# Fitting an antibody to the helical face of a MSMEG_0570 family protein

The surface this antibody covers is mostly helical, with a short loop at one edge, and it mixes charged side chains with nonpolar ones. It belongs to a MSMEG_0570 family nitrogen starvation response protein from Gammaproteobacteria. The binder is an Fv, the paired variable domains of a heavy and a light chain. All structures here are modeled, so read every effect on binding as a prediction, not a measurement.

Target sequence: MPSVNFTVKWPNGEQIQYYSPSTVIYKYLSMGQCYPSTQFLHQVENGLYAASERIRACYGFACSSAMDNLAMIKHQARLFELSPEDQITVIEMTNK

Starting design: VH: QVQLVQSGAEVKKPGASVKVSCKGSGYTFKQHYMHWVRQAPGQRLEWIGEILPLFSSPKYNQKFKGRVTLTVDISASTAYMELSSLRSEDTAVYYCAREAPEHRFANALDIWGQGTLVTVSS VL: DVVMTQSPLSLPVTPGEPASISCRSSQSLLDFFFIDLLNWYLQKPGQSPQLLIYGASNRFSGVPDRFSGSGSGTDFTLKISRVEAEDVGVYYCMQSLHSPFTFGQGTKVEIK

Predicted complex (target, then binder):
Amino acid sequence: MPSVNFTVKWPNGEQIQYYSPSTVIYKYLSMGQCYPSTQFLHQVENGLYAASERIRACYGFACSSAMDNLAMIKHQARLFELSPEDQITVIEMTNK
Amino acid sequence: QVQLVQSGAEVKKPGASVKVSCKGSGYTFKQHYMHWVRQAPGQRLEWIGEILPLFSSPKYNQKFKGRVTLTVDISASTAYMELSSLRSEDTAVYYCAREAPEHRFANALDIWGQGTLVTVSS
Amino acid sequence: DVVMTQSPLSLPVTPGEPASISCRSSQSLLDFFFIDLLNWYLQKPGQSPQLLIYGASNRFSGVPDRFSGSGSGTDFTLKISRVEAEDVGVYYCMQSLHSPFTFGQGTKVEIK
Repeated sequence: MPSVNFTVKWPNGEQIQYYSPSTVIYKYLSMGQCYPSTQFLHQVENGLYAASERIRACYGFACSSAMDNLAMIKHQARLFELSPEDQITVIEMTNK
Repeated sequence: QVQLVQSGAEVKKPGASVKVSCKGSGYTFKQHYMHWVRQAPGQRLEWIGEILPLFSSPKYNQKFKGRVTLTVDISASTAYMELSSLRSEDTAVYYCAREAPEHRFANALDIWGQGTLVTVSS
Repeated sequence: DVVMTQSPLSLPVTPGEPASISCRSSQSLLDFFFIDLLNWYLQKPGQSPQLLIYGASNRFSGVPDRFSGSGSGTDFTLKISRVEAEDVGVYYCMQSLHSPFTFGQGTKVEIK
């Protein structure tokens, strides 16, 4: 099953690559799109839960990598103490 | 069954350090923030800090300014809180608590350890 | 730090009667998705706190429907429609939007 690496540019300029075990993430994130921070967090959370559920449906077990990446993203958002209007950009999405 | 089990009560002298452990079971330990909260006798609950095991990157209440260290051992599914330079006002029950993972749960602390009494006396 | 203020601090009740606890935050707790990051805990005598209400108004799993939460922004209320003996203990509100997380003073509910 194809997976997706996606790279996020955070408001401080840091660029961090994350991983989705399913291409379902494309229903939630768009390459090149800039998001208000809480909109991004809502959408990426839903996307990674959907990816985890897709893996469970296909293979019969929950995917650790989807939920690991969600935890990483939430952690990064807390470090920045983002306001709801701070902008987060998905600068790259590539199939693996 | 999701469960947090803490180490036993401790008696310490002023100036010493204490390290409390909190072992998680029944869930994927590395993916949930672990929080530490204390309660001095007759006082409100007080947040000490949080750590996400995946990163081993803690965040602290500035009130504890350099005296607290949060660490984890993912292979043992165990979180640790170390408090140094103990004072009598650090006498309290110390709790670990897991954060519910989804934002819809409002970062609530859904599972709590049983508490560890730390007594600091001369 | 966000200050959380509860009232009353002591609430003696007769079993079967309602109880109401107020919690006020010094800052709004409402986020972009209209979720109030306000949670209620009960600490029964000799026990660890337990989650009752998350996001101002949502009962946590296994919590009886006599408990309800309401409010938004800075003003929140926990209600118990008919207090039972097992409901005694100290009730805390907690805000989880701003670091550090902060708790109210607690409201001790006891049978009179």

Numbering runs sequentially along each chain rather than following an antibody scheme. Binder residues are marked heavy-chain or light-chain, and CDRs are the antibody's binding loops. Each design is built on the running best, initially the starting design.

## 1. Heavy-chain K30R and E102I

Heavy-chain K30R and E102I likely make a better binder than the starting design. In CDR-H1, arginine keeps lysine's salt bridge to target D68 and also packs against that residue. In CDR-H3, glutamate rests against target Y49, whereas isoleucine contacts both Y49 and E45. Removing a negative charge near E45 plausibly helps, although the changes cannot be credited separately. Both carry forward.

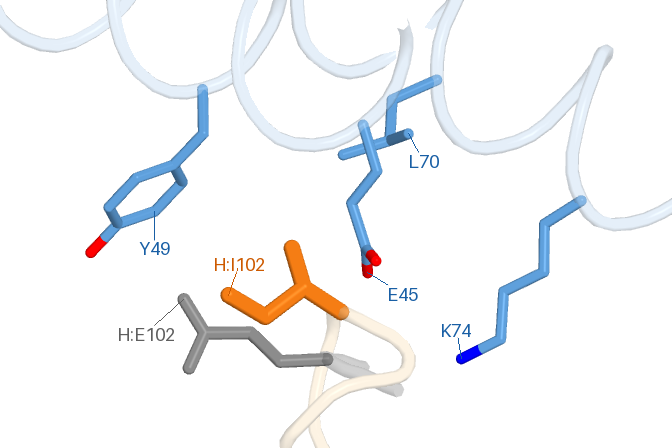
Heavy-chain E102I, with the old side chain in gray, the new one in orange, and target E45, Y49, L70 and K74 in blue. Throughout, dashed lines are the polar contacts of just the one model drawn; the discussion ignores those that don't recur across predictions.

## 2. Heavy-chain E50P and E99G

After heavy-chain E50P and E99G, predicted affinity is far lower. Both glutamates, in CDR-H2 and CDR-H3 respectively, form salt bridges with target R78, and the latter also pairs with target K74. The variant cannot be placed reliably on the target, so its contacts are unknown. Neither proline nor glycine can balance a positive charge, and both alter backbone flexibility, which may compound the loss. The running best stands.

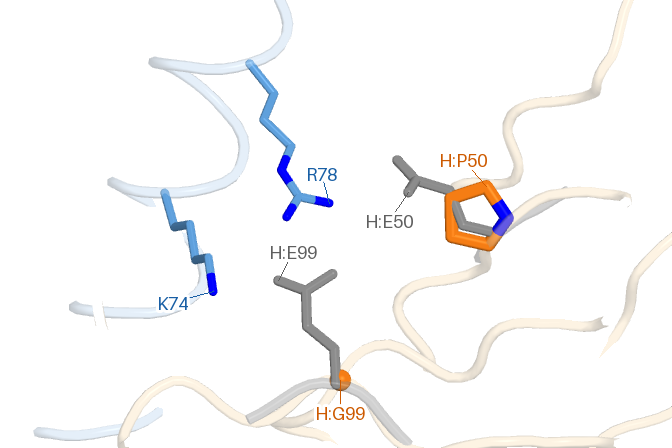
Heavy-chain E99G and E50P, laid onto the earlier design's pose beside target K74 and R78.

## 3. Heavy-chain Q31Y and L54F

The interface with heavy-chain Q31Y and L54F is likely far worse than that of the running best. The CDR-H1 glutamine hydrogen-bonds to target D68 and the S64 backbone while lying against M67. The CDR-H2 leucine sits against target D68 and M72. No dependable pose emerges with the aromatic replacements. Their rings may crowd this stretch of helix, and neither is kept.

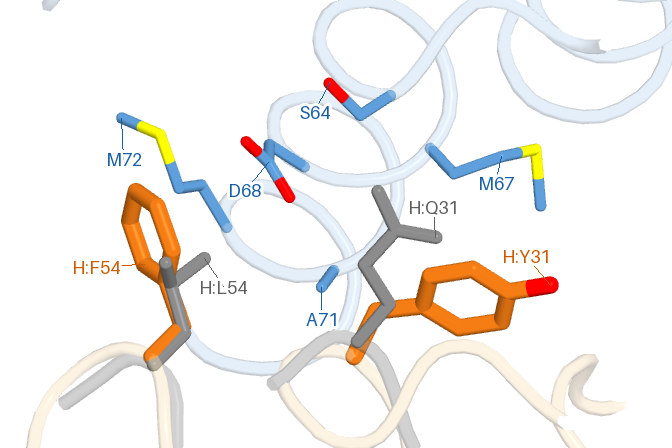
Heavy-chain Q31Y and L54F with target S64, M67, D68, A71 and M72.

## 4. Heavy-chain Q31V and E99D

Heavy-chain Q31V and E99D likely give a much poorer binder than the running best. The binding arrangement is uncertain, leaving only chemistry to reason from. Valine cannot reproduce glutamine's side-chain hydrogen bonds to target S64 and D68. Aspartate keeps glutamate's charge but is a carbon shorter, so it may fall short of target K74 and R78. Both changes are dropped.

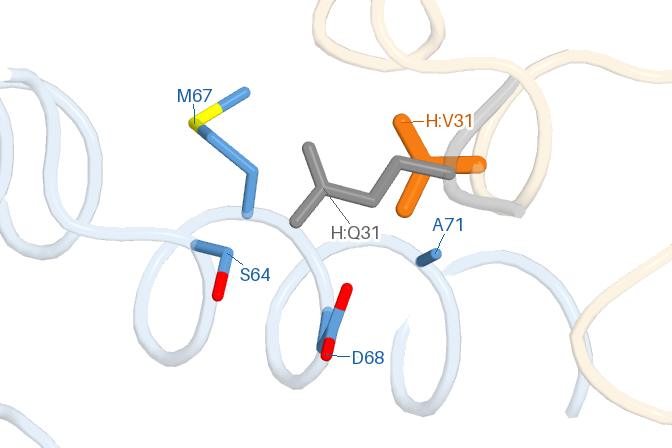
Heavy-chain Q31V beside target S64, M67, D68 and A71.

## 5. Heavy-chain Q31H and light-chain F32S

With heavy-chain Q31H and light-chain F32S, affinity is expected to fall. Histidine preserves the hydrogen bond to target D68 and the packing with M67, but touches S64 without bonding to its backbone. In CDR-L1, phenylalanine lies against target T38 and L41, while serine only grazes T38 and P84. Either the missing bond or the lost nonpolar surface could be responsible. Neither change stays.

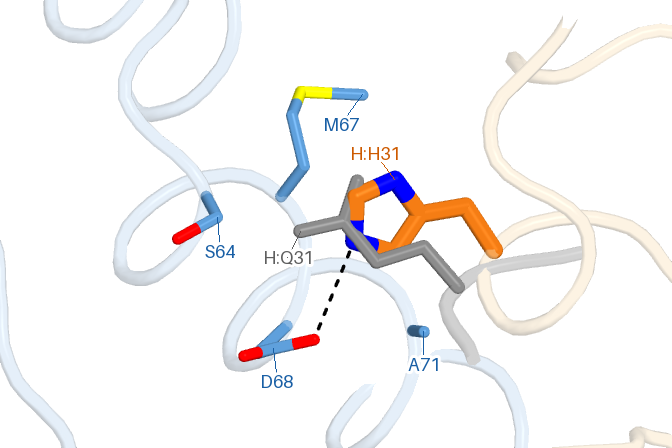
Heavy-chain Q31H with target S64, M67, D68 and A71.

## 6. Heavy-chain H103F and R104S

The interface with heavy-chain H103F and R104S is likely about equal to that of the running best. At these CDR-H3 positions, histidine's backbone hydrogen bond to target E45 gives way to a glancing contact from phenylalanine. Arginine only brushes target E45, N46 and Y49, and serine brushes E45. These side chains seem to contribute little before or after, and the running best is unchanged.

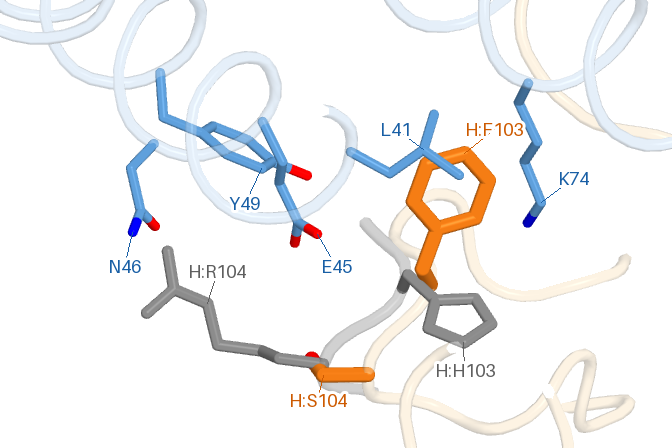
Heavy-chain H103F and R104S near target L41, E45, N46, Y49 and K74.

## 7. Heavy-chain S57H and N107W

Heavy-chain S57H and N107W likely produce a far poorer binder. The CDR-H2 serine makes only marginal contact with target H75, but the CDR-H3 asparagine hydrogen-bonds to target R78. A bulky tryptophan could disrupt the polar groups gathered around R78, though without a trustworthy pose the histidine cannot be excused. Both are set aside.

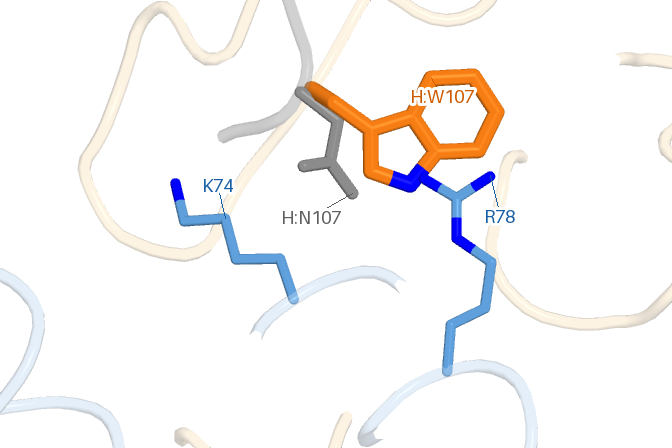
Heavy-chain N107W beside target K74 and R78.

## 8. Heavy-chain P101F and light-chain F33L

After heavy-chain P101F and light-chain F33L, predicted affinity is higher. The CDR-H3 proline scarcely reaches target M67, L70 and K74. Phenylalanine settles against M67, L70 and A71, and its backbone hydrogen-bonds to K74. Covering this nonpolar patch is a plausible source of the gain, though the pairing leaves that unproven.

In CDR-L1, leucine retains the contact with target T38 but gives up L41 and H42. Light-chain F32 gains target S37 and S83 while losing T38, and heavy-chain H103 loses its backbone bond to target E45. Both changes join the running best.

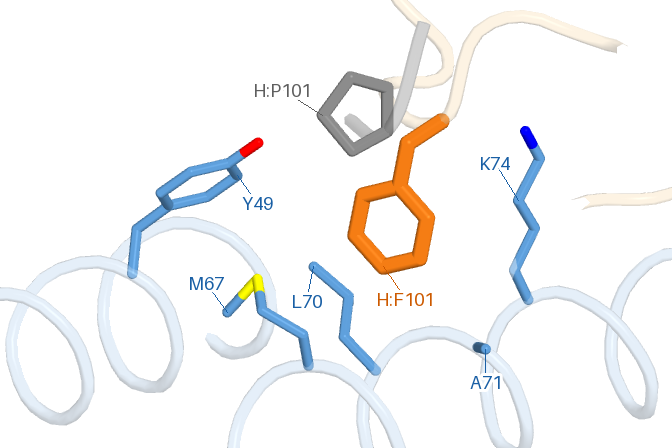
Heavy-chain P101F with target Y49, M67, L70, A71 and K74.

## 9. Heavy-chain R30P and Y33Q

For heavy-chain R30P and Y33Q, the computed interface is far worse than that of the running best. In CDR-H1, arginine bonds to target S64 and pairs with D68, while tyrosine hydrogen-bonds to target H75 and lies against R78. The variant has no convincing placement. Proline removes the charge and may distort the loop, and glutamine lacks tyrosine's reach and flat ring. Neither carries forward.

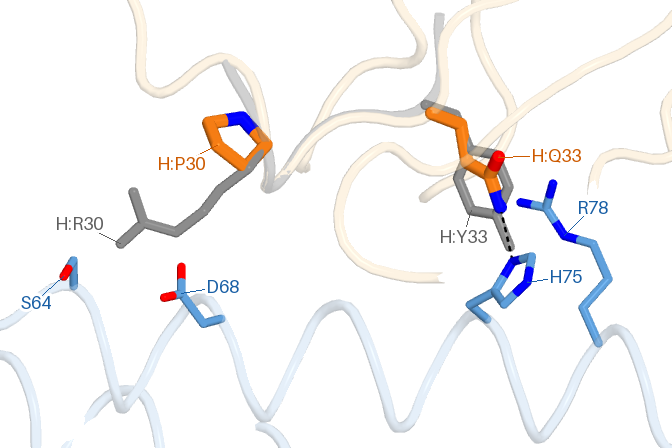
Heavy-chain Y33Q and R30P with target S64, D68, H75 and R78.

## 10. Heavy-chain N107E and light-chain F32N

Heavy-chain N107E and light-chain F32N likely make a much poorer binder. The new contacts cannot be established. The original phenylalanine spans target S37, L41 and loop residues L82, S83 and P84, a surface that a small polar side chain would probably cover badly. Glutamate replaces a hydrogen-bond partner of target R78 and looks complementary, but heavy-chain E50 and E99 already pair with that arginine, so another acid might repel them. Both changes are discarded.

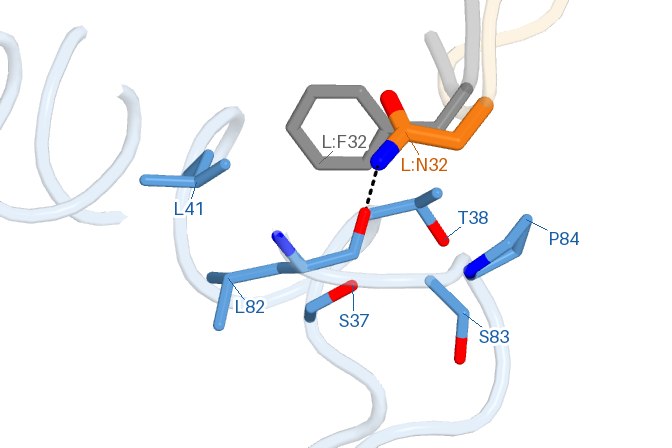
Light-chain F32N among target S37, T38, L41, L82, S83 and P84.

## 11. Heavy-chain R30K and I102G

After heavy-chain R30K and I102G, modeled affinity is lower. Lysine holds the salt bridge to target D68 but lacks the hydrogen bond to S64, perhaps because arginine's broader tip can serve both partners. Glycine gives up isoleucine's packing against target Y49, only skims E45 and K74, and may loosen CDR-H3. Arginine and isoleucine stay.

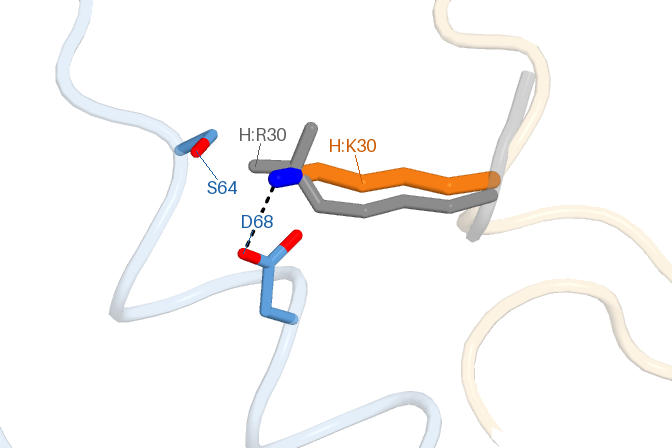
Heavy-chain R30K beside target S64 and D68.

## 12. Heavy-chain R30K and light-chain F32A

The interface with heavy-chain R30K and light-chain F32A is likely worse than that of the running best. Lysine again keeps only the bridge to target D68, and heavy-chain Q31 also loses its bond to the target S64 backbone. Alanine still meets target S83 and P84 but no longer reaches S37, L41 or L82. Since R30K again comes with a truncation, its own cost remains unclear. Neither change is retained.

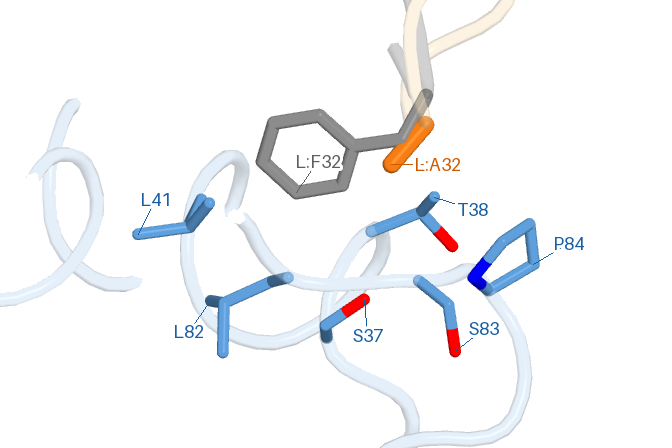
Light-chain F32A with target S37, T38, L41, L82, S83 and P84.

## 13. Heavy-chain Y33F and R104K

Heavy-chain Y33F and R104K likely yield a far poorer binder. Although both are conservative, no reliable complex results. The arginine hardly contacts target E45, and lysine preserves its charge. Suspicion therefore falls on tyrosine's hydroxyl: phenylalanine keeps a ring that could lie against target R78, but cannot hydrogen-bond to H75 through its side chain. This remains an inference, and both changes are dropped.

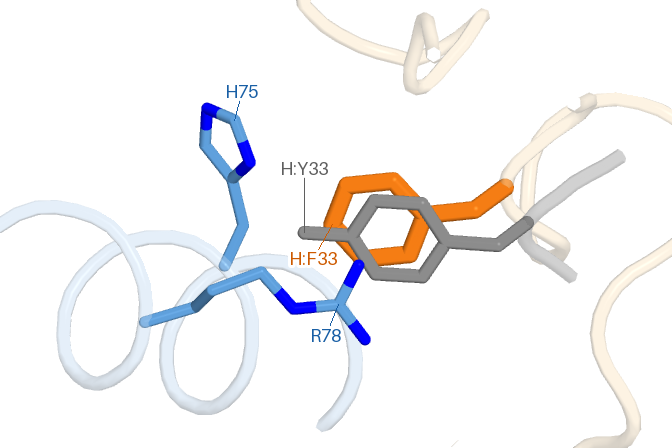
Heavy-chain Y33F beside target H75 and R78.

## 14. Heavy-chain F55L and H103L

After heavy-chain F55L and H103L, predicted affinity is far higher. In CDR-H2, leucine contacts target M72 and H75, as phenylalanine does. In CDR-H3, where histidine only grazes target E45 and K74, leucine nestles against L41, E45 and K74 and restores the backbone bond to E45. Elsewhere, heavy-chain F101 reaches target Y49, and light-chain F32 gains packing and a backbone hydrogen bond with target T38.

Glutamate and lysine have nonpolar stems that leucine can cover. Phenylalanine makes little contact from the same CDR-H3 position in design 6, so shape may matter as much as hydrophobicity, although the surrounding sequence differs. Both changes carry forward and share the credit.

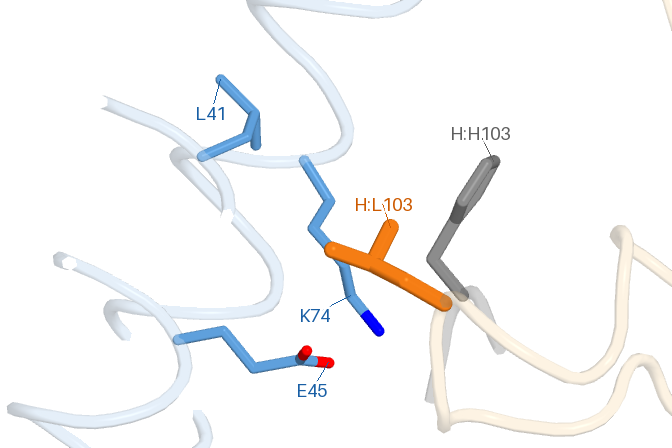
Heavy-chain H103L with target L41, E45 and K74.

## 15. Heavy-chain I102L and light-chain L33K

With heavy-chain I102L and light-chain L33K, the interface is likely worse than that of the running best. The isoleucine by now only brushes target E45, Y49 and K74, and its replacement packs against E45. In CDR-L1, leucine covers target T38, L41 and H42, whereas lysine finds no lasting contact. Heavy-chain F101 also loses packing with target Y49 and K74, and light-chain F32 with target S37. These losses appear to outweigh any gain, and neither change is kept.

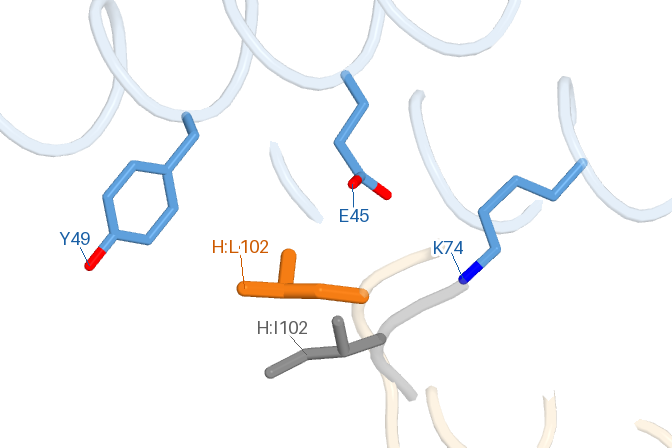
Heavy-chain I102L near target E45, Y49 and K74.

## What this target wants from a binder

The overall best is design 14, which has a confidently modeled interface and is predicted to bind far better than the start. It carries heavy-chain K30R, F55L, P101F, E102I and H103L, plus light-chain F33L.

Final design: VH: QVQLVQSGAEVKKPGASVKVSCKGSGYTFRQHYMHWVRQAPGQRLEWIGEILPLLSSPKYNQKFKGRVTLTVDISASTAYMELSSLRSEDTAVYYCAREAFILRFANALDIWGQGTLVTVSS VL: DVVMTQSPLSLPVTPGEPASISCRSSQSLLDFLFIDLLNWYLQKPGQSPQLLIYGASNRFSGVPDRFSGSGSGTDFTLKISRVEAEDVGVYYCMQSLHSPFTFGQGTKVEIK

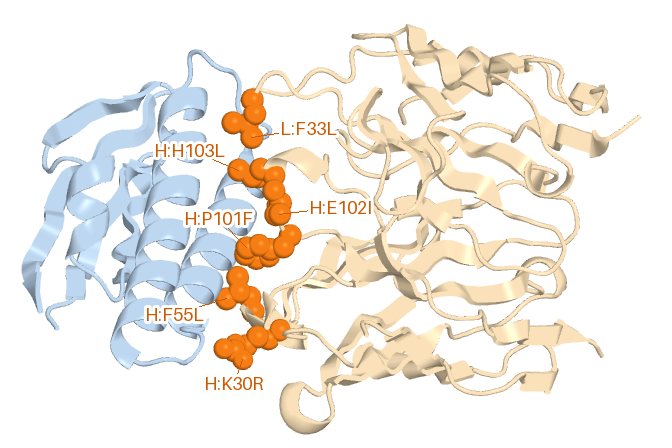
The final complex, with the target in pale blue, the binder in pale orange, and side chains that differ from the start as orange spheres.

The predictions favor closely matched polar partners at two sites. Target R78 pairs with heavy-chain E50 and E99 and lies against heavy-chain Y33, which also bonds to target H75. Target S64 and D68 suit the long hydrogen-bond donors of heavy-chain R30 and Q31.

Around these sites, the predictions favor nonpolar cover. Heavy-chain F101 supplies a ring for target M67, L70 and A71, with heavy-chain I102 alongside and heavy-chain L103 against target L41, E45 and K74. Heavy-chain L54 and L55 cover target M72. Light-chain F32 spans helix and loop, and light-chain L33 rests on target T38, L41 and H42.

Designs are predicted to fare worse when they shorten or remove the acids facing target R78, add bulk or charge at heavy-chain N107, replace heavy-chain Q31 or Y33, or put very small or polar side chains in the CDR-L1 contact positions. Because every design pairs its changes, these preferences are firmest where different substitutions at one position point the same way.